Biochemist: The target is a MerR family transcriptional regulator from Pseudomonadota: MAQTTHTDLSLRLTLDDLIMASSWDKSWVLALMDEDIIYAETPAIDSQPYFNSAQLTTVRLASRLRRDFDASPQAIGLILSLLDELRPLRQLQRQITLTRMIHDVDDS

The starting minibinder is: SEAEARRKAFRLGRFFVVIARDIDELVAALGGEEGEQAARLLSLKARLKSFFRELFPGVTDADFDASVAMTDEELSRTLPRFVDARFRQ

Predicted complex (target, then binder):
Amino acid sequence: MAQTTHTDLSLRLTLDDLIMASSWDKSWVLALMDEDIIYAETPAIDSQPYFNSAQLTTVRLASRLRRDFDASPQAIGLILSLLDELRPLRQLQRQITLTRMIHDVDDS
Amino acid sequence: SEAEARRKAFRLGRFFVVIARDIDELVAALGGEEGEQAARLLSLKARLKSFFRELFPGVTDADFDASVAMTDEELSRTLPRFVDARFRQ
Repeated sequence: MAQTTHTDLSLRLTLDDLIMASSWDKSWVLALMDEDIIYAETPAIDSQPYFNSAQLTTVRLASRLRRDFDASPQAIGLILSLLDELRPLRQLQRQITLTRMIHDVDDS
Repeated sequence: SEAEARRKAFRLGRFFVVIARDIDELVAALGGEEGEQAARLLSLKARLKSFFRELFPGVTDADFDASVAMTDEELSRTLPRFVDARFRQ
């Protein structure tokens, strides 16, 4: 089967692809699955799990959190949940702040 | 190394305190503790407090609350004491 390097590869990743991208071992990536941080797409293809590009992005972020904080998979799950919950509210808060600054302050 | 582990524990502890402050600011911006979004944020803060106590043996919920309320200068002096307790065991 011919292999091409393009965006379709990012849409159908194997577990080995995620392990490689994580820079950690298999057991750690499986622990992320146990915490529902990453998950296989359904239905499976050829009885093998596959993952999309969002899962790759999550694994890379989780890897950095472990590297920088020595965070456990459980702590990583909390941090990612907080970031997802906080992101839209921070964007709304920033819009309110900018509106007030435009009213009150000249171009500095 | 133990020095590296201490630095990572300090960073994570500080990160939890900063996020708890952000949660408090967002709850205030939402008009207080009423509503589903505020309830979810406060539930996440409670989980954050639990992880903070697990990170630093002997630290209490009151210690976390004080850490959230103190200045950055005070926190820079307080967190190392929590880190020391973690690595003394």

Every structure and binding outcome here is predicted rather than measured.

Before I order the binder mutations F15→Y and I19→L, do they hurt binding?

Structural biologist: No, predicted binding improves greatly, and this variant becomes the baseline. Both sit on the binder's first helix. Y15 rests against target F69 and I79, as phenylalanine does. Where I19 only grazes target L86 and R90, L19 meets target L82, as does binder I23. Better coverage of that hydrophobic residue may help, but neither mutation can be credited alone.

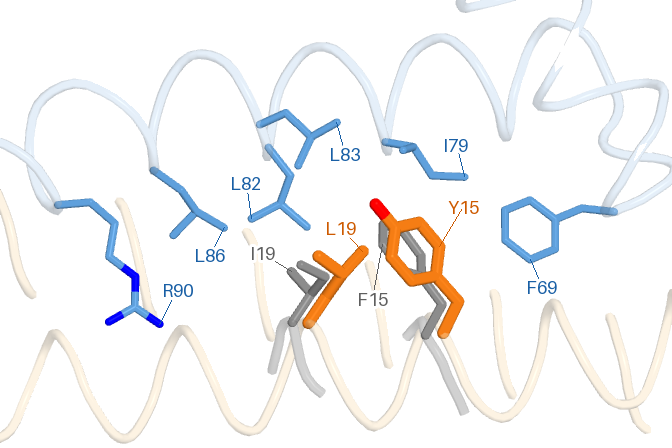
F15→Y and I19→L, with old side chains gray, new ones orange, and target residues including F69, I79 and L82 blue. Only one of the repeated predictions is pictured each time, with dashes for its possible hydrogen bonds; the text counts only contacts that most of the models share.

Biochemist: Does F51→R reduce how well the binder holds on?

Structural biologist: Yes, the predicted hold is reduced. F51, on the binder's second helix, lies against target Q74, A75 and L78, while arginine keeps only Q74. A charged group probably suits this largely nonpolar patch poorly.

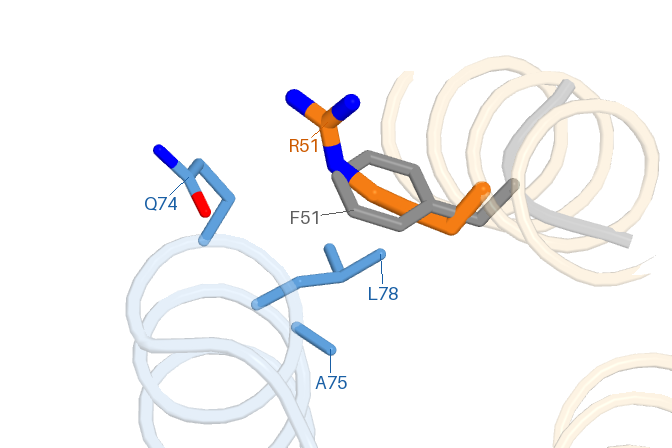
F51→R beside target Q74, A75 and L78.

Biochemist: Tighter or looser after R11→K with F51→D?

Structural biologist: Looser, by prediction. On the first helix, K11 keeps arginine's contact with target F69 and adds a hydrogen bond to the backbone of target D68. D51 retains target L78 but loses Q74 and A75. Given the arginine result at 51, losing the ring is the likelier cause.

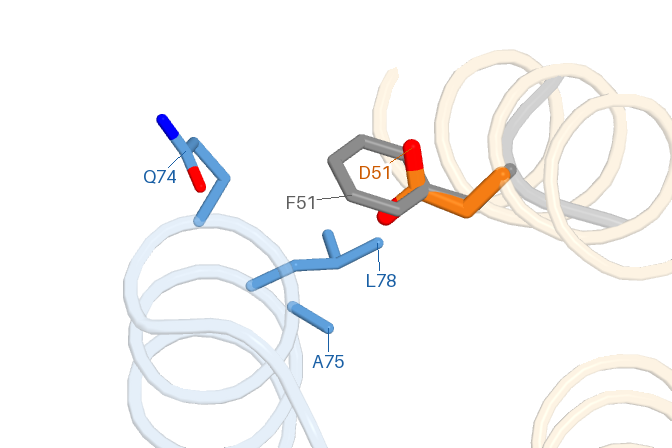
F51→D beside target Q74, A75 and L78.

Biochemist: Could K8→Y with R47→V cost the binder some grip?

Structural biologist: Yes, the modelled grip loosens sharply. In the baseline, first-helix K8 hydrogen-bonds to the backbone of target R67 and lies along F69 and D70, while second-helix R47 leans on target L78. The variant cannot be placed reliably, so its own contacts are unknown.

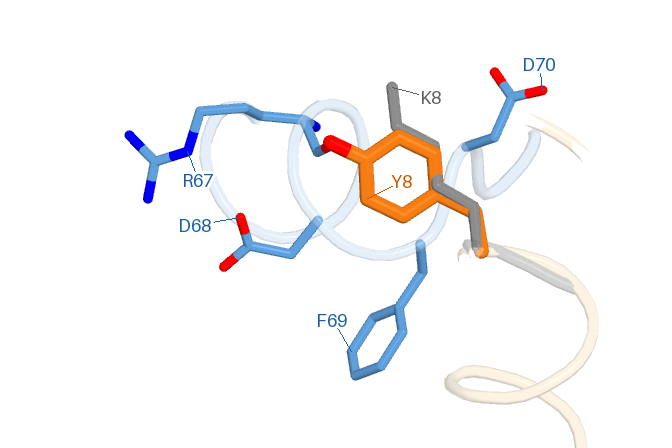
K8→Y overlaid on the baseline pose, near target R67, F69 and D70.

Biochemist: Is D22→G with L26→W favourable or unfavourable?

Structural biologist: Strongly unfavourable in the prediction. On the baseline's first helix, D22 forms a salt bridge with target R90, and L26 nestles against target L86, L89 and R90. No dependable arrangement emerges for the variant. Glycine removes the charge and may destabilise the helix, and tryptophan may be too bulky.

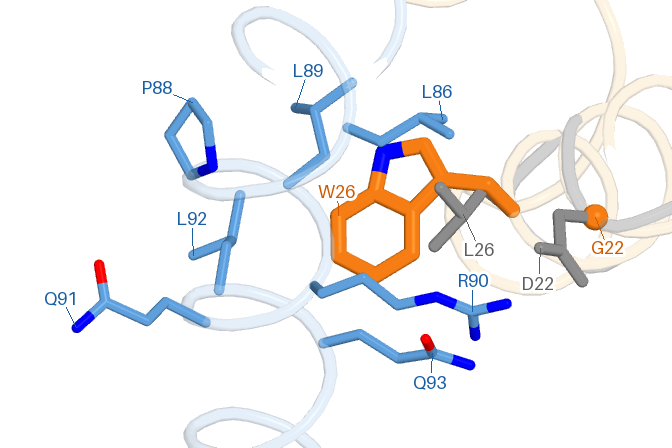
D22→G and L26→W overlaid on the baseline pose, near target L86, L89 and R90.

Biochemist: Before R11→H with D22→P goes on the order sheet, does it hurt binding?

Structural biologist: Yes, predicted binding suffers badly. Binder R11 normally touches target F69, and D22 pairs with target R90, but this variant's placement is uncertain. Besides removing the charge, proline lacks the backbone hydrogen-bond donor a helix relies on, which could contribute.

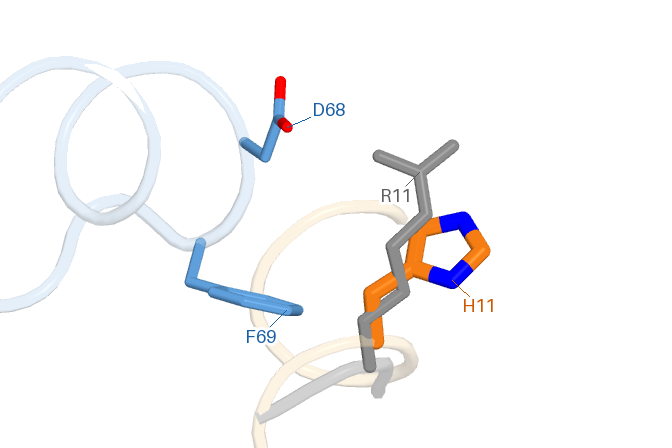
R11→H beside target D68 and F69.

Biochemist: Does K8→L with A29→L weaken the hold?

Structural biologist: Yes, the computed hold is far weaker. Leucine cannot make binder K8's side-chain hydrogen bond to target R67, whereas A29, late in the first helix, only brushes target Q93. That points tentatively to position 8, though there is no trustworthy complex to inspect.

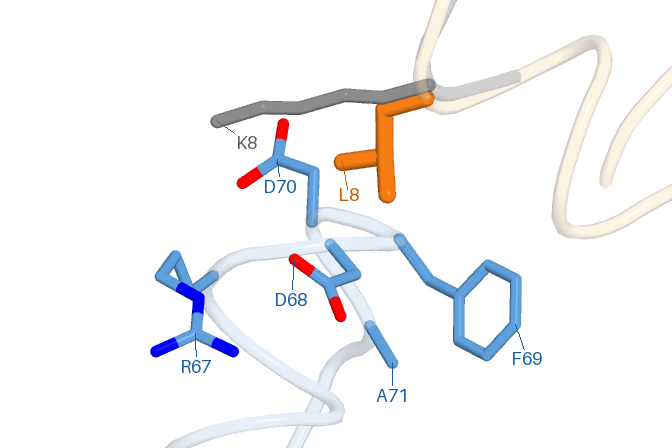
K8→L overlaid on the baseline pose, near target R67, F69 and D70.

Biochemist: Tighter or looser with L41→M and L44→V?

Structural biologist: Much looser, as modelled. On the second helix, M41 keeps target L89 and adds E85. V44 keeps target L82 but loses E85, and binder L48 loses target L82. Valine, short and branched near the backbone, may reach poorly and favour the helix less, but its effect isn't isolated.

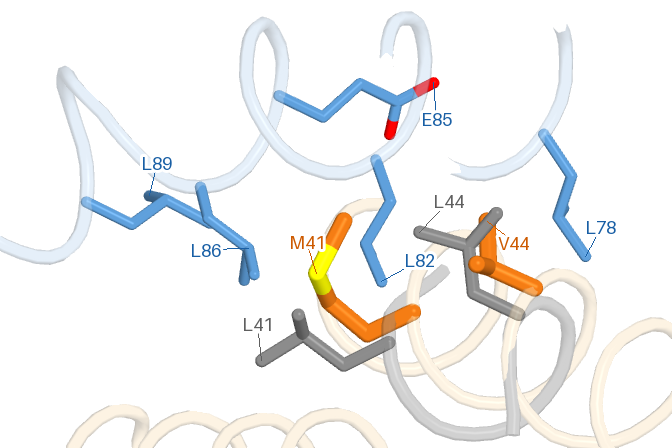
L41→M and L44→V beside target L82, E85 and L89.

Biochemist: Could R11→P with L19→F cost some grip?

Structural biologist: Yes, a great deal of predicted grip. In the baseline, R11 meets target F69 and L19 meets target L82; the variant finds no convincing position. Proline may distort the first helix, or phenylalanine may crowd the interface.

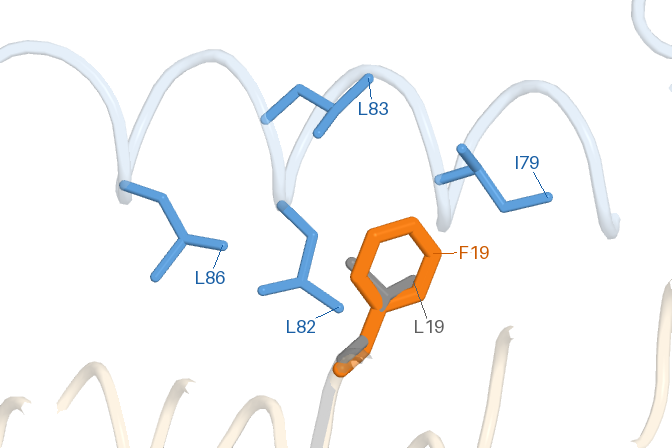
L19→F overlaid on the baseline pose, near target I79, L82, L83 and L86.

Biochemist: Would you call K8→F with D22→W favourable or unfavourable?

Structural biologist: Highly unfavourable, by prediction. These aromatics replace the binder's polar links to target R67 and R90, at opposite ends of the site. Losing those anchors is a plausible cause, although the variant's contacts are too uncertain to read.

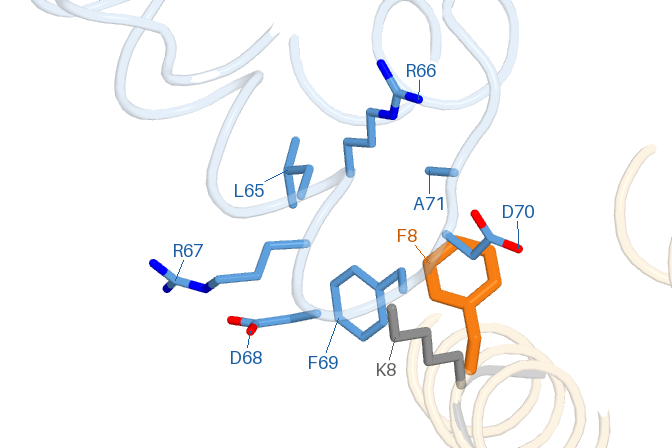
K8→F overlaid on the baseline pose, near target R67, F69 and D70.

Biochemist: Before I order Y15→N, does it hurt binding?

Structural biologist: Yes, expected binding drops steeply. Tyrosine covers target F69 and I79, and with asparagine no reliable complex emerges. A small polar amide is probably a poor partner for those hydrophobic side chains.

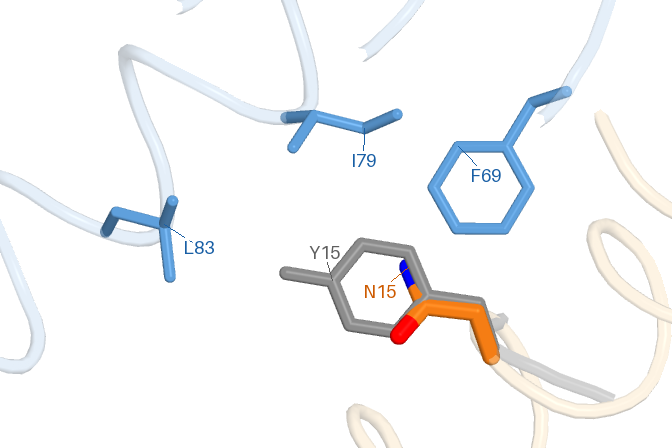
Y15→N overlaid on the baseline pose, near target F69, I79 and L83.

Biochemist: Does L26→W with F51→V reduce the hold?

Structural biologist: Yes, the predicted hold falls greatly. Binder L26 ordinarily fits against target L86, L89 and R90, and F51 against target Q74, A75 and L78. The variant's position is unresolved. Excess bulk at 26, too little at 51, or both could be responsible.

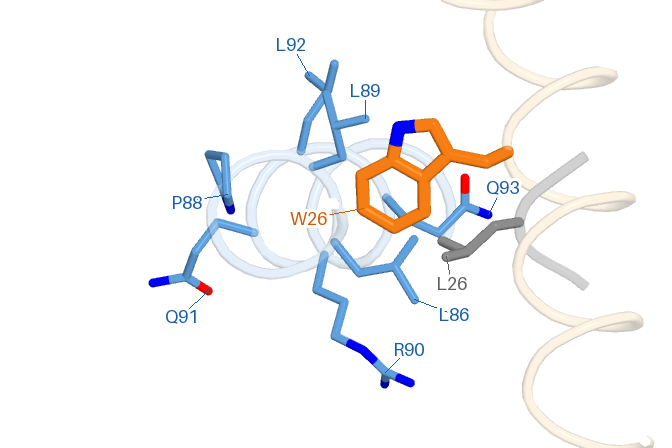
L26→W beside target L86, L89 and R90.

Biochemist: Tighter or looser after Y15→L?

Structural biologist: Tighter in the prediction, so L15 joins the baseline. Leucine touches target F69 and I79 just as tyrosine does, so the contacts alone don't explain the gain. Perhaps a compact, wholly nonpolar side chain fits more comfortably there.

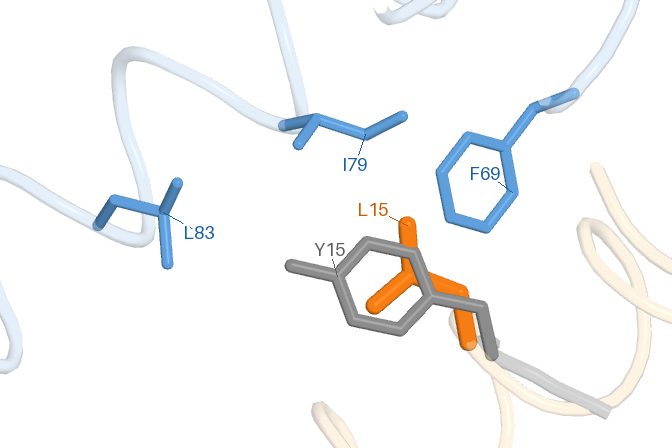
Y15→L beside target F69, I79 and L83.

Biochemist: Could L12→I cost the binder grip?

Structural biologist: Yes, the computed grip loosens severely. Either residue at this first-helix position contacts target F69 and A71. Elsewhere, binder K8 loses target D68 and binder F51 loses target A75, while binder L30 gains target L89. Isoleucine's different branching may shift how the whole binder sits.

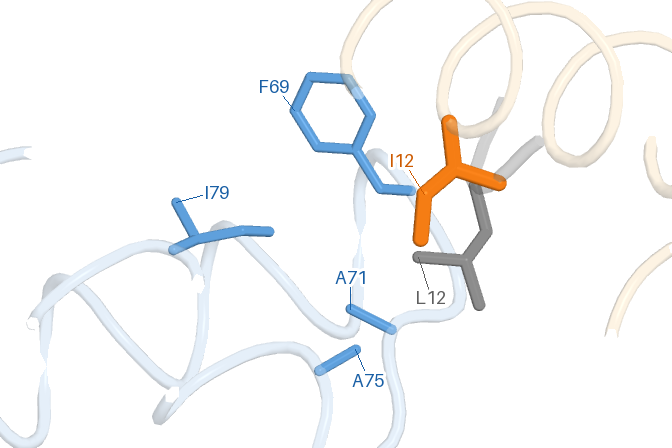
L12→I beside target F69, A71, A75 and I79.

Biochemist: Is A29→L alone favourable or unfavourable?

Structural biologist: Neither; it is predicted to be about neutral, and the baseline keeps alanine. Both side chains touch target Q93, so the extra size finds no new partner. This suggests K8→L drives the loss when the two are paired, although the baseline now differs at 15.

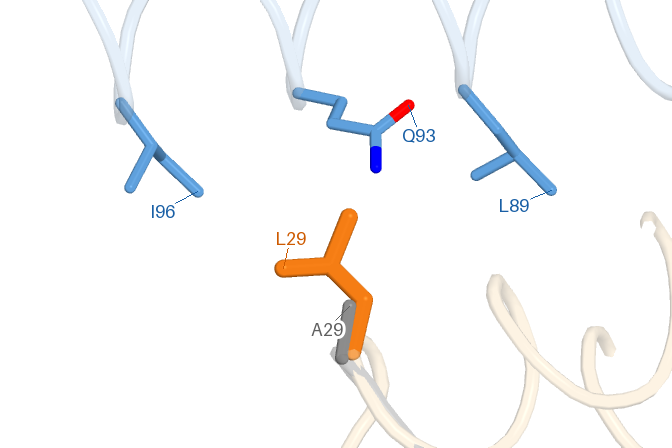
A29→L beside target L89, Q93 and I96.

Biochemist: Before L19→M goes on the order sheet, does it hurt binding?

Structural biologist: No, predicted binding is essentially unchanged, and leucine stays. Methionine keeps target L82 and also reaches I79 and L83. The cost of ordering a more flexible side chain may offset its wider contact.

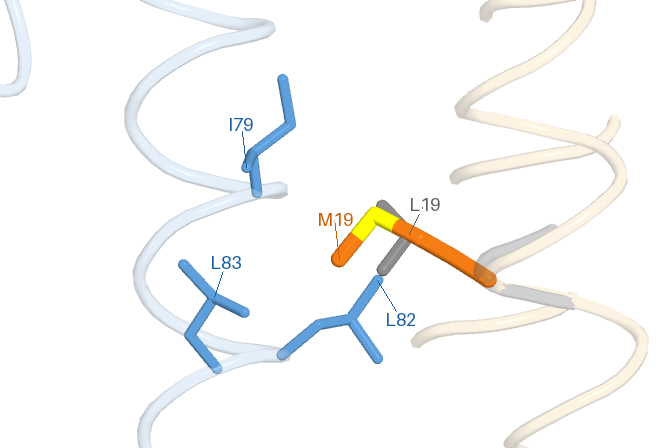
L19→M near target I79, L82 and L83, with the old binder overlaid on the new pose.

Biochemist: Does L44→K reduce how well the binder holds on?

Structural biologist: No, the modelled hold becomes firmer, and K44 enters the baseline. Leucine lies against target L82 and E85. Lysine keeps target L82, adds L78, hydrogen-bonds to S81 and forms a salt bridge with E85. Its hydrocarbon stem seems to suit the leucines while its charged tip satisfies their polar neighbours. Binder D22 also gains target L86, and binder L41 gains target E85.

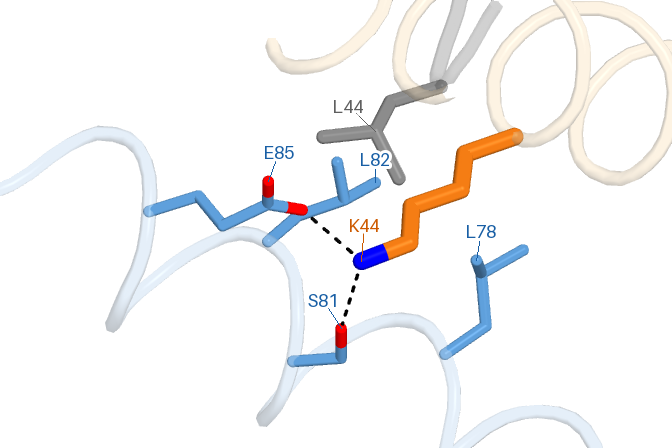
L44→K beside target L78, S81, L82 and E85.

Biochemist: Tighter or looser after L15→G?

Structural biologist: Looser, as computed, so leucine stays. Its contacts with target F69 and I79 vanish, and glycine makes no lasting ones. That probably leaves the hydrophobic patch less covered, and glycine may also soften the helix.

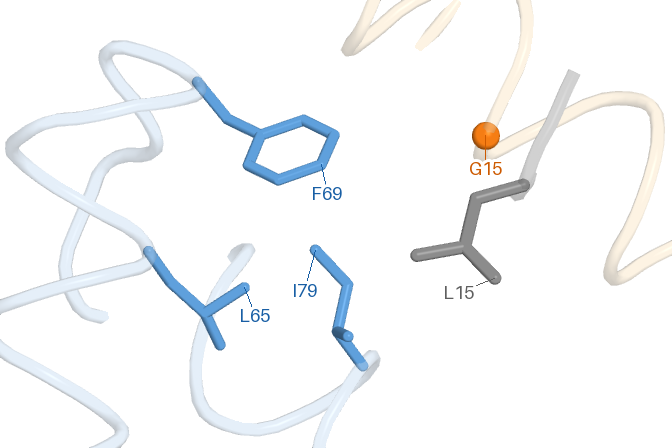
L15→G beside target L65, F69 and I79.

Biochemist: Which variant ranks best overall?

Structural biologist: The one carrying F15→L, I19→L and L44→K, predicted to bind far better than the start, with a confidently modelled interface: SEAEARRKAFRLGRLFVVLARDIDELVAALGGEEGEQAARLLSKKARLKSFFRELFPGVTDADFDASVAMTDEELSRTLPRFVDARFRQ

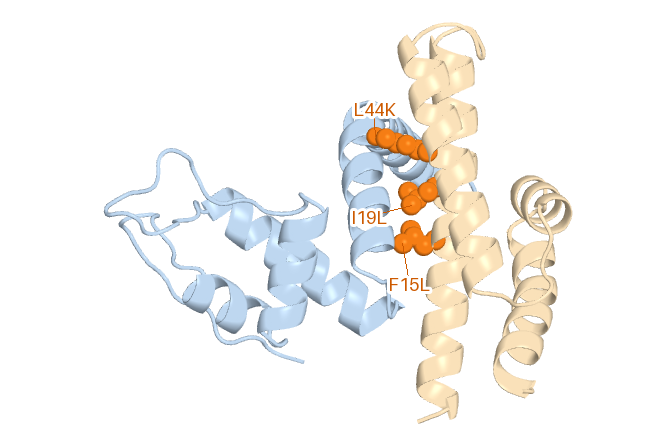
The final complex, with the target pale blue, the binder pale orange, and side chains that differ from the start as orange spheres.

Biochemist: What does this target want from a binder?

Structural biologist: The predictions favour a hydrophobic centre with polar anchors around it. On the binder's first helix, that means leucines at 12, 15 and 19 along target F69, I79 and L82, with methionine tolerated at 19, and L26 against target L86 and L89. They also favour keeping binder K8 for the backbone of target R67 and binder D22 for target R90, though the evidence for 8, 22 and 26 comes from paired mutations.

On the second helix, they favour lysine at 44, reaching target S81 and E85, and phenylalanine at 51 over target Q74, A75 and L78. They disfavour isoleucine at 12, asparagine or glycine at 15 and charge at 51. Less certainly, they argue against first-helix prolines, tryptophan at 26 and valine at 44.